# Substitutions in a minibinder against CtsR

The target is CtsR from Lactobacillales, a transcriptional regulator of the bacterial heat-shock response. The site spans helices, strands and the loops that join them, and it presents a mix of hydrophobic, polar and charged groups.

Target sequence: MQTPNMSDVIEEYLKKFLKSNDQVEIRRNEIAEQFNCVPSQINYVIKTRFTVQQGYIVESKRGGGGYIRIMKVNLIEEIDIITSLIDLLKPKLSIKQAVHMVHNLYENDIISQNEAELLLVTMEKESLELAGDKADYLRSQIMRNVLHKLQYKTIKGGPNC

The starting binder, a 63-residue design with two helices: MTKEEIEEDLFFIMMFLMDLQKKLYKRLIKANDSGDPEAFKIYDQLKAVNKAIKAVNSIKKSL

The two are predicted to dock like this:
């Protein structure tokens, strides 16, 4: 069991004020003196323990007697592009729609440029010509399979951003 | 305007909103990590985009 370090103590202290108020304003020097630490440790605590993912927005005033304002906010989750694209798919997918989906995957760094180019080639009207009037249905199924594969890979792909 | 044309427009509107939401979220994280007061503005913008996504889904449901 890990004992509380100074960062944990400072975090707990600040969060006490946020239990009864939506925000708190502090001066780095005053907190640093209270906990007998350097102001940079206060900055570290704010950066690591008061994040958007934890429901906080922070304003830091530069200059002399700078202050830090911490506001407790409602959580906003990052949209999951792959899941959202799967939910958007219908039984038919036009080439125009496919281009936009592939572009979205590329611009969000989910697929490489080469992967995007090859994927579009496989879904072009010419590539699906033998399907006739079922080409849009086939294109939708191809996209769904690709998105599921990417979803699985992203979950397993681990840490990089 | 046909149901199909409406669904087509909603598809692309949703694509743009999702992309914007993702971009604003990344900007929010970056701004907040540096203590930039812009983070408050971006947070409000992100709330608005999420409301717009919800509205588009409501329109799709009514078709």
């Amino acid at each position: 069991m890990q004992t509380p370090n100074m960062s944990d103590v400072i975090e707990e202290y600040l969060k006490k004020f946020l239990k009864s108020n939506d925000q708190v304003e502090i001066r780095r020097n005053e907190i640093a003196e209270q906990f007998n630490c350097v102001p940079s440790q206060i900055n570290y605590v704010i950066k690591t323990r008061f994040t958007v993912q934890q429901g906080y927005i922070v304003e830091s005033k530069r200059g002399g007697g700078g202050y830090i304002r911490i506001m407790k906010v409602n959580l906003i989750e990052e949209i999951d592009i792959i899941t959202s694209l799967i939910d958007l798919l219908k039984p038919k997918l036009s080439i125009k729609q496919a281009v936009h989906m592939v572009h979205n995957l590329y611009e969000n760094d989910i697929i490489s440029q080469n992967e995007a180019e090859l994927l579009l080639v496989t879904m072009e009207k010419e590539s699906l010509e033998l399907a006739g009037d079922k080409a849009d249905y086939l294109r939708s199924q191809i996209m769904r399979n690709v998105l599921h594969k990417l979803q699985y890979k992203t979950i397993k792909g681990g840490p990089n951003c | 305007m046909t149901k199909e044309e409406i669904e087509e427009d909603l598809f692309f509107i949703m694509m743009f909103l999702m992309d914007l939401q993702k971009k604003l979220y990344k900007r929010l994280i970056k701004a907040n990590d540096s203590g930039d007061p812009e983070a408050f503005k971006i947070y409000d913008q992100l709330k608005a985009v999420n409301k717009a996504i919800k509205a588009v889904n409501s329109i799709k449901k009514s078709l």

Every structure here is computed, and each outcome describes how binding is predicted to change, with nothing measured. Each mutant is made from the incumbent, the best design so far, and compared with it.

## D36S

What does D36S, in the loop between the binder's helices, do?

The mutant ranks about level with the incumbent and is not kept. Aspartate and serine both only graze the target's V58, so removing the charge probably costs little.

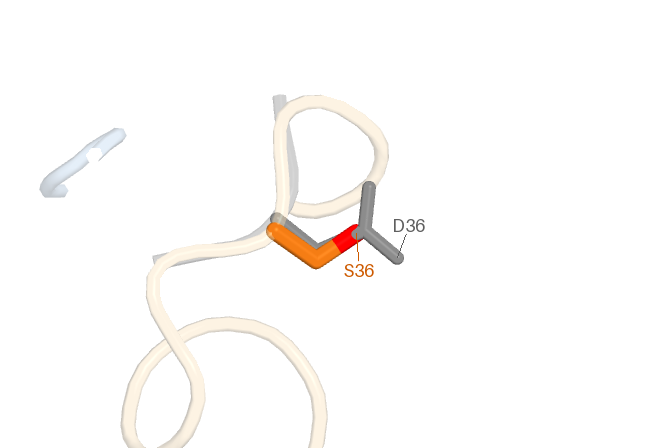
The binder's D36S, with no target residue near enough to draw; close-ups show the old side chain in gray, the new in orange and target residues in blue. Here and below, any dashes link polar atoms that lie close in one sampled model; the description keeps to bonds found in a majority of the models.

## Q21A and L28V

How do Q21A and L28V fare together in the first helix?

They rank lower and are dropped. Q21 hydrogen-bonds to the backbone of the target's E77 and I79, which alanine's methyl group cannot do. L28 rests against the target's V52 and I57, while the shorter valine only skims I57 and L75. Either loss could account for the result.

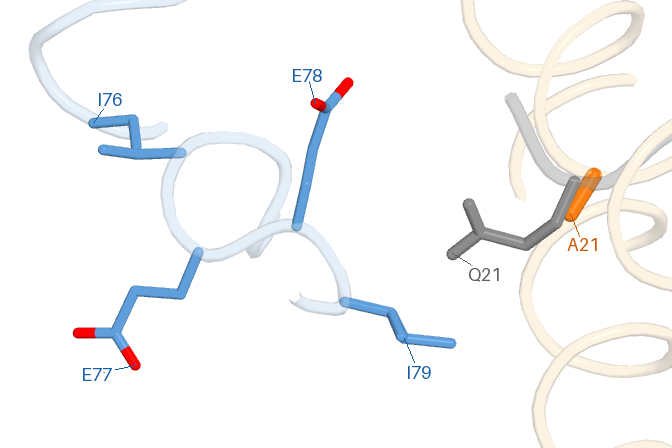
Q21A beside the target's I76, E77, E78 and I79.

## M15L and Y25L

What happens with M15L and Y25L, both in the first helix?

This pair ranks lower, so the incumbent stays. M15 lies among the target's L85, L88, H100, M101 and N104, but leucine keeps only L88 and H100, perhaps lacking methionine's flexible reach. At binder position 25, leucine gives up tyrosine's contact with the target's I76, E77 and E78. The two effects cannot be separated.

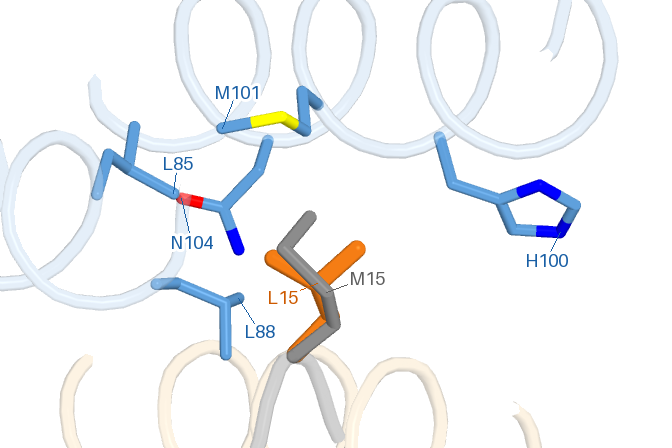
M15L among the target's L85, L88, H100, M101 and N104.

## F12L

What comes of F12L, early in the first helix?

It ranks lower and is set aside. The F12 ring covers the target's K96, Q97 and H100, whereas leucine reaches only H100. A broad, flat side chain seems to suit this polar surface better than a smaller, branched one.

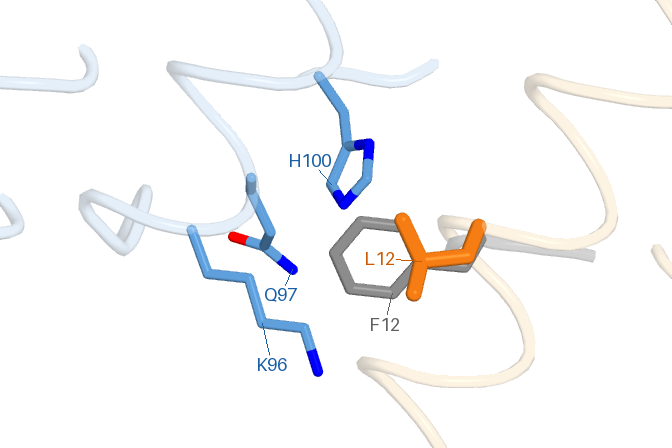
F12L with the target's K96, Q97 and H100.

## E7M and K23M

What if the first helix takes E7M and K23M?

The mutant ranks lower and goes no further. Uncharged methionine cannot keep E7's salt bridge to the target's K90, and neither K23 nor M23 holds a steady contact. The binder's Q21 also loses its hydrogen bond to the target's I79 backbone, so the cause cannot be pinned on the salt bridge.

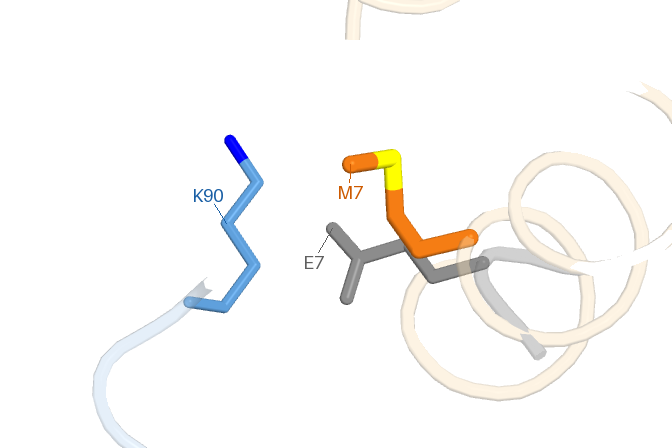
E7M near the target's K90.

## K23G and L28F

Where do K23G and L28F leave the design?

The ranking hardly moves, and the incumbent remains. Binder position 23 has no lasting contact as lysine or glycine. F28 meets the target's V52 and I57 just as leucine does, suggesting that this hydrophobic patch has room for a ring.

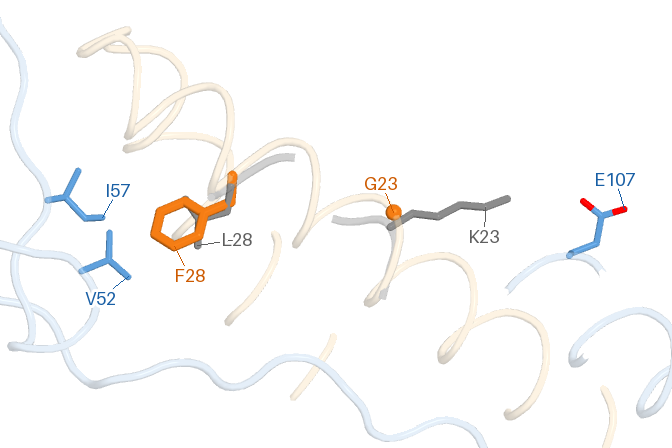
L28F and K23G with the target's V52, I57 and E107.

## E7W

How does E7W, near the binder's N-terminus, compare?

It ranks about the same and is not adopted. The salt bridge to the target's K90 disappears, but tryptophan lies against L88 and K90. The new packing may offset the lost charge pair, which is evidently dispensable in this model.

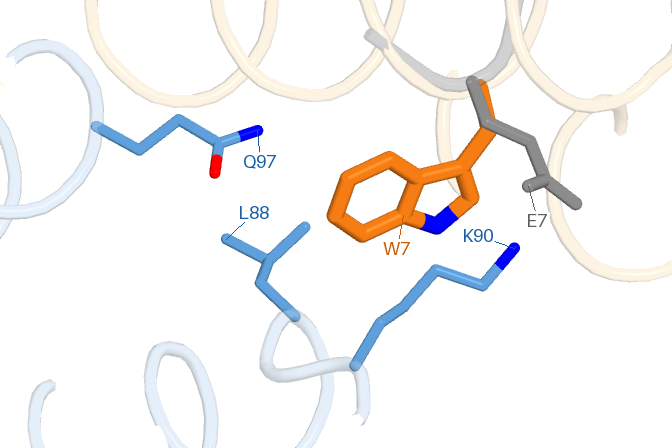
E7W with the target's L88, K90 and Q97.

## F11V

What is the effect of F11V in the first helix?

The mutant ranks far lower and is discarded. F11 nestles against the target's L88, Q97 and M101. With valine, the binder cannot be placed on the target with confidence, so there are no new contacts to interpret. The large ring plausibly serves as an anchor.

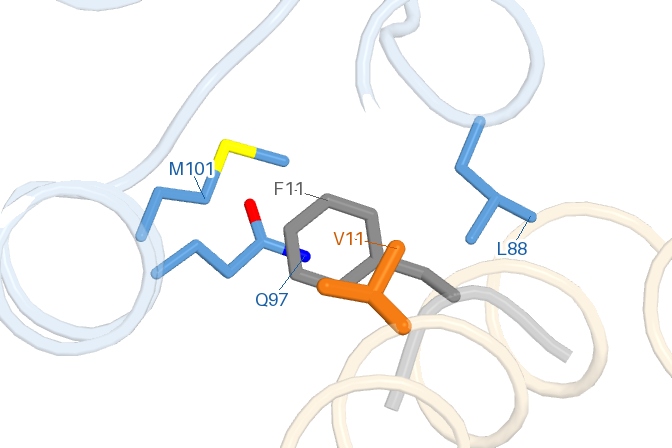
F11V with the target's L88, Q97 and M101.

## E8T

How does the first helix respond to E8T?

The design ranks lower, leaving the incumbent in place. E8 hydrogen-bonds to the target's Q97 and leans against it, while threonine only brushes it. The small, neutral hydroxyl appears to be a poor stand-in for a carboxylate facing this amide.

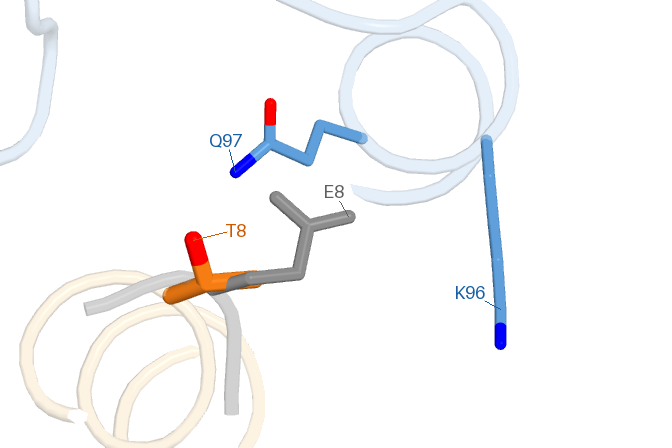
E8T beside the target's K96 and Q97.

## M15A and F16M

What do the neighboring substitutions M15A and F16M do?

Together they rank lower and are not retained. Alanine reduces M15's extensive packing to faint contact with the target's L88, H100 and N104. F16 has no steady partner, and M16 just grazes the target's H100. The space vacated at binder position 15 is the likelier cause, though it is not tested alone.

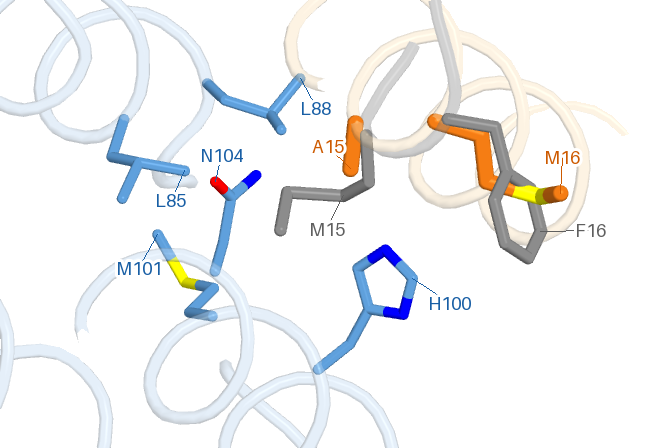
M15A and F16M with the target's L85, L88, H100, M101 and N104.

## E8Q and F12Y

How does a mutant with E8Q and F12Y, a helical turn apart, perform?

It ranks far lower and is abandoned. Q8 loses the hydrogen bond to the target's Q97, and Y12 keeps K96 and H100 but also lets go of Q97. Further along, the binder's Q21 loses its bonds to the target backbone. These chemically modest changes may shift the whole helix, but neither can be singled out.

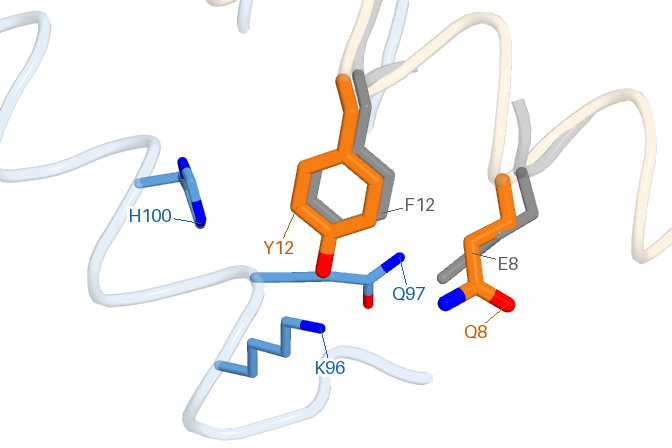
F12Y and E8Q with the target's K96, Q97 and H100.

## D19T and K60R

What follows from D19T in the first helix and K60R in the second?

The mutant ranks higher and becomes the incumbent. D19 only skirts the target's N104 and N108, whereas T19 hydrogen-bonds to N104 through both side chain and backbone. R60, with more reach than lysine, bonds to the backbone of the target's D87 and settles against L88, which K60 merely brushes.

Elsewhere, the binder's F16 meets the target's H100, and the binder's M18 trades the target's I79 for I81. Either substitution, or both, may drive the gain.

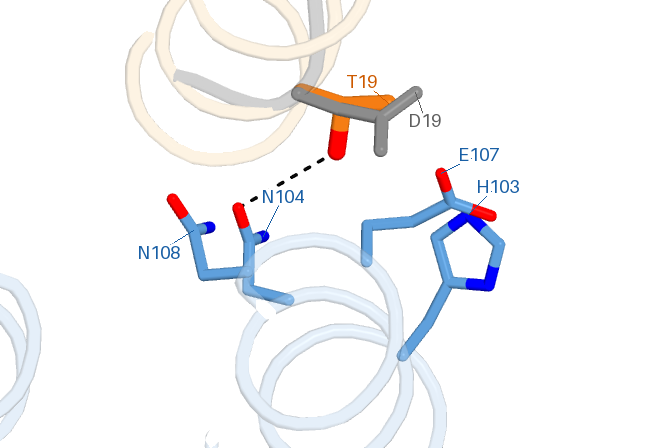
D19T with the target's H103, N104, E107 and N108.

## K22R

What does K22R, midway along the first helix, change?

The mutant ranks on a par with the incumbent and is passed over. Lysine and arginine both lie against the target's N108. Arginine adds no salt bridge despite the acidic residues nearby, which may explain the tie.

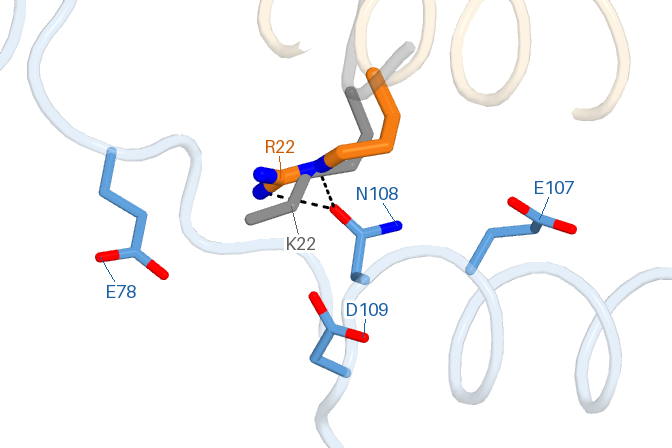
K22R with the target's E78, E107, N108 and D109.

## K23R and L46D

How does the design do with K23R in the first helix and L46D in the second?

It ranks higher, and both substitutions are carried forward. K23 only just reaches the target's E107 in the incumbent, while R23 forms a salt bridge with it. The binder's R60 also gains a salt bridge to the target's D87. Neither L46 nor D46 holds a steady contact here, so R23 offers the more direct explanation, although the pair is never separated.

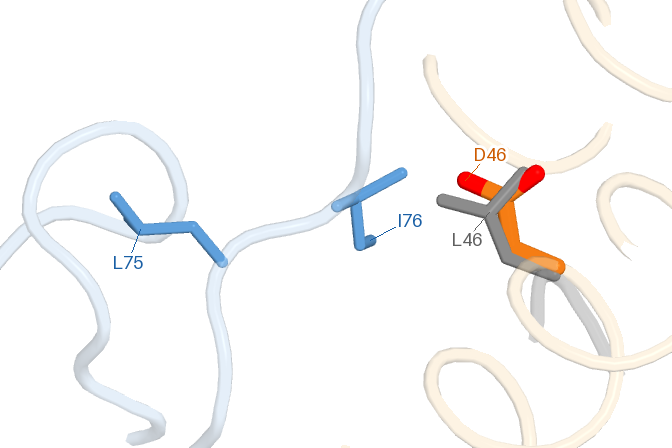
L46D near the target's L75 and I76.

## F11L and F40L

What happens when F11L and F40L put a leucine in each helix?

The result ranks far lower, and the incumbent stands. L11 retains the target's L88 but loses Q97 and M101. At binder position 40, contact moves from the target's I57 to E59 and M71. Given the F11V result, losing the ring at position 11 is the stronger suspect, though F40L may contribute.

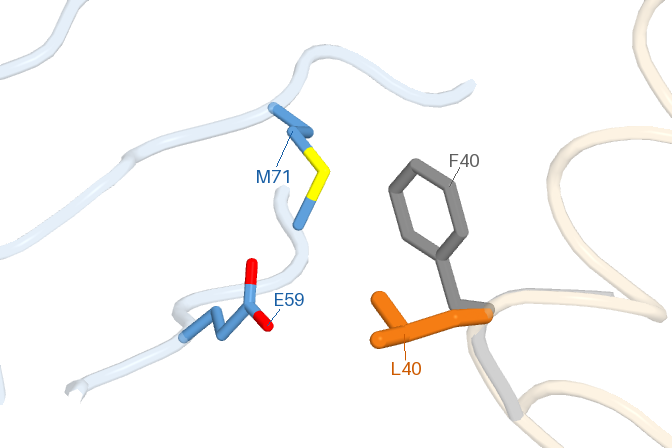
F40L with the target's E59 and M71, the old binder laid onto the new pose.

## E8D

What about E8D in the first helix?

The rank is essentially unchanged, so E8 stays. Aspartate keeps the hydrogen bond to the target's Q97 despite being shorter. Since the threonine and glutamine mutants both lose that bond, the carboxylate seems to matter more than the length.

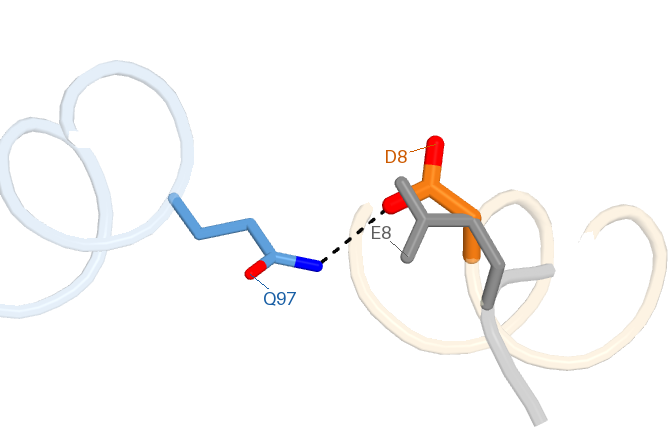
E8D facing the target's Q97.

## F12V

Where does F12V place against the incumbent?

It ranks lower and is left behind. Like leucine, valine touches the target's H100 but loses K96 and Q97, reinforcing the inference that hydrophobicity alone cannot replace phenylalanine's breadth.

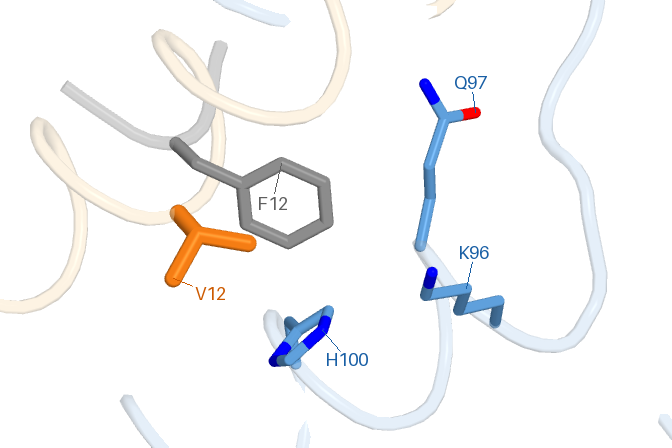
F12V with the target's K96, Q97 and H100.

## Y25Q

What does Y25Q, late in the first helix, bring about?

This mutant ranks higher and takes over as the incumbent. By this stage Y25 rests against the target's V52. Q25 instead hydrogen-bonds to the backbone of the target's N74 and I76 and lies along L75 and I76. An amide can both donate and accept hydrogen bonds, which probably suits this loop's exposed backbone in a way the leucine tried earlier cannot. The binder's Y43 also gains bonds to the backbone of the target's D22 and K72.

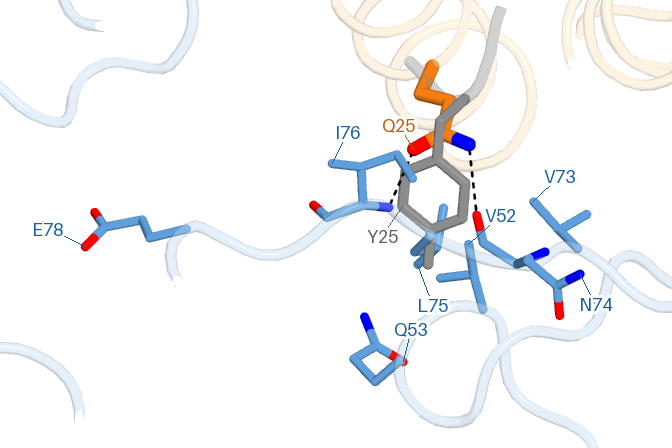
Y25Q with the target's V52, Q53, V73, N74, L75, I76 and E78.

## The final design

The best design overall carries D19T, K23R, Y25Q, L46D and K60R. It ranks far higher than the starting binder, and its interface is predicted with confidence.

Its sequence: MTKEEIEEDLFFIMMFLMTLQKRLQKRLIKANDSGDPEAFKIYDQDKAVNKAIKAVNSIRKSL

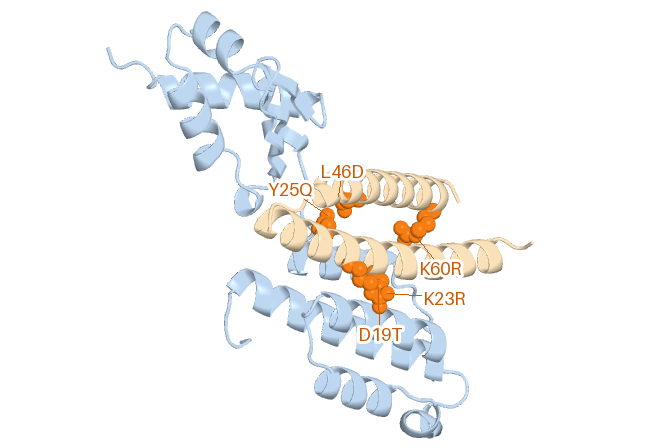
The whole final complex, with the target pale blue, the binder pale orange and side chains that differ from the start as orange spheres.

## What does CtsR want from a binder?

The predictions favor large hydrophobic side chains on the first helix: phenylalanine at 11 against the target's L88, Q97 and M101, and phenylalanine at 12 across K96, Q97 and H100. Methionine at binder position 15 also looks preferred, though its replacements appear only in pairs. The binder's M14, M18 and Y43 add modelled contacts but are never varied.

Around this core, the predictions favor well-placed polar groups: a carboxylate at binder position 8 for the target's Q97, and glutamine at 25 for the backbone of N74 and I76. Paired substitutions also support binder T19 for the target's N104, and binder R23 and R60 for the target's E107 and D87. Binder positions 7, 22 and 36 tolerate some change, and 28 appears to accept leucine or phenylalanine against the target's I57.

The changes to avoid, by these predictions, are shrinking binder positions 11, 12 or 15 and removing the acid at 8. Even a conservative-looking substitution deserves caution if it gives up contact with the target's Q97.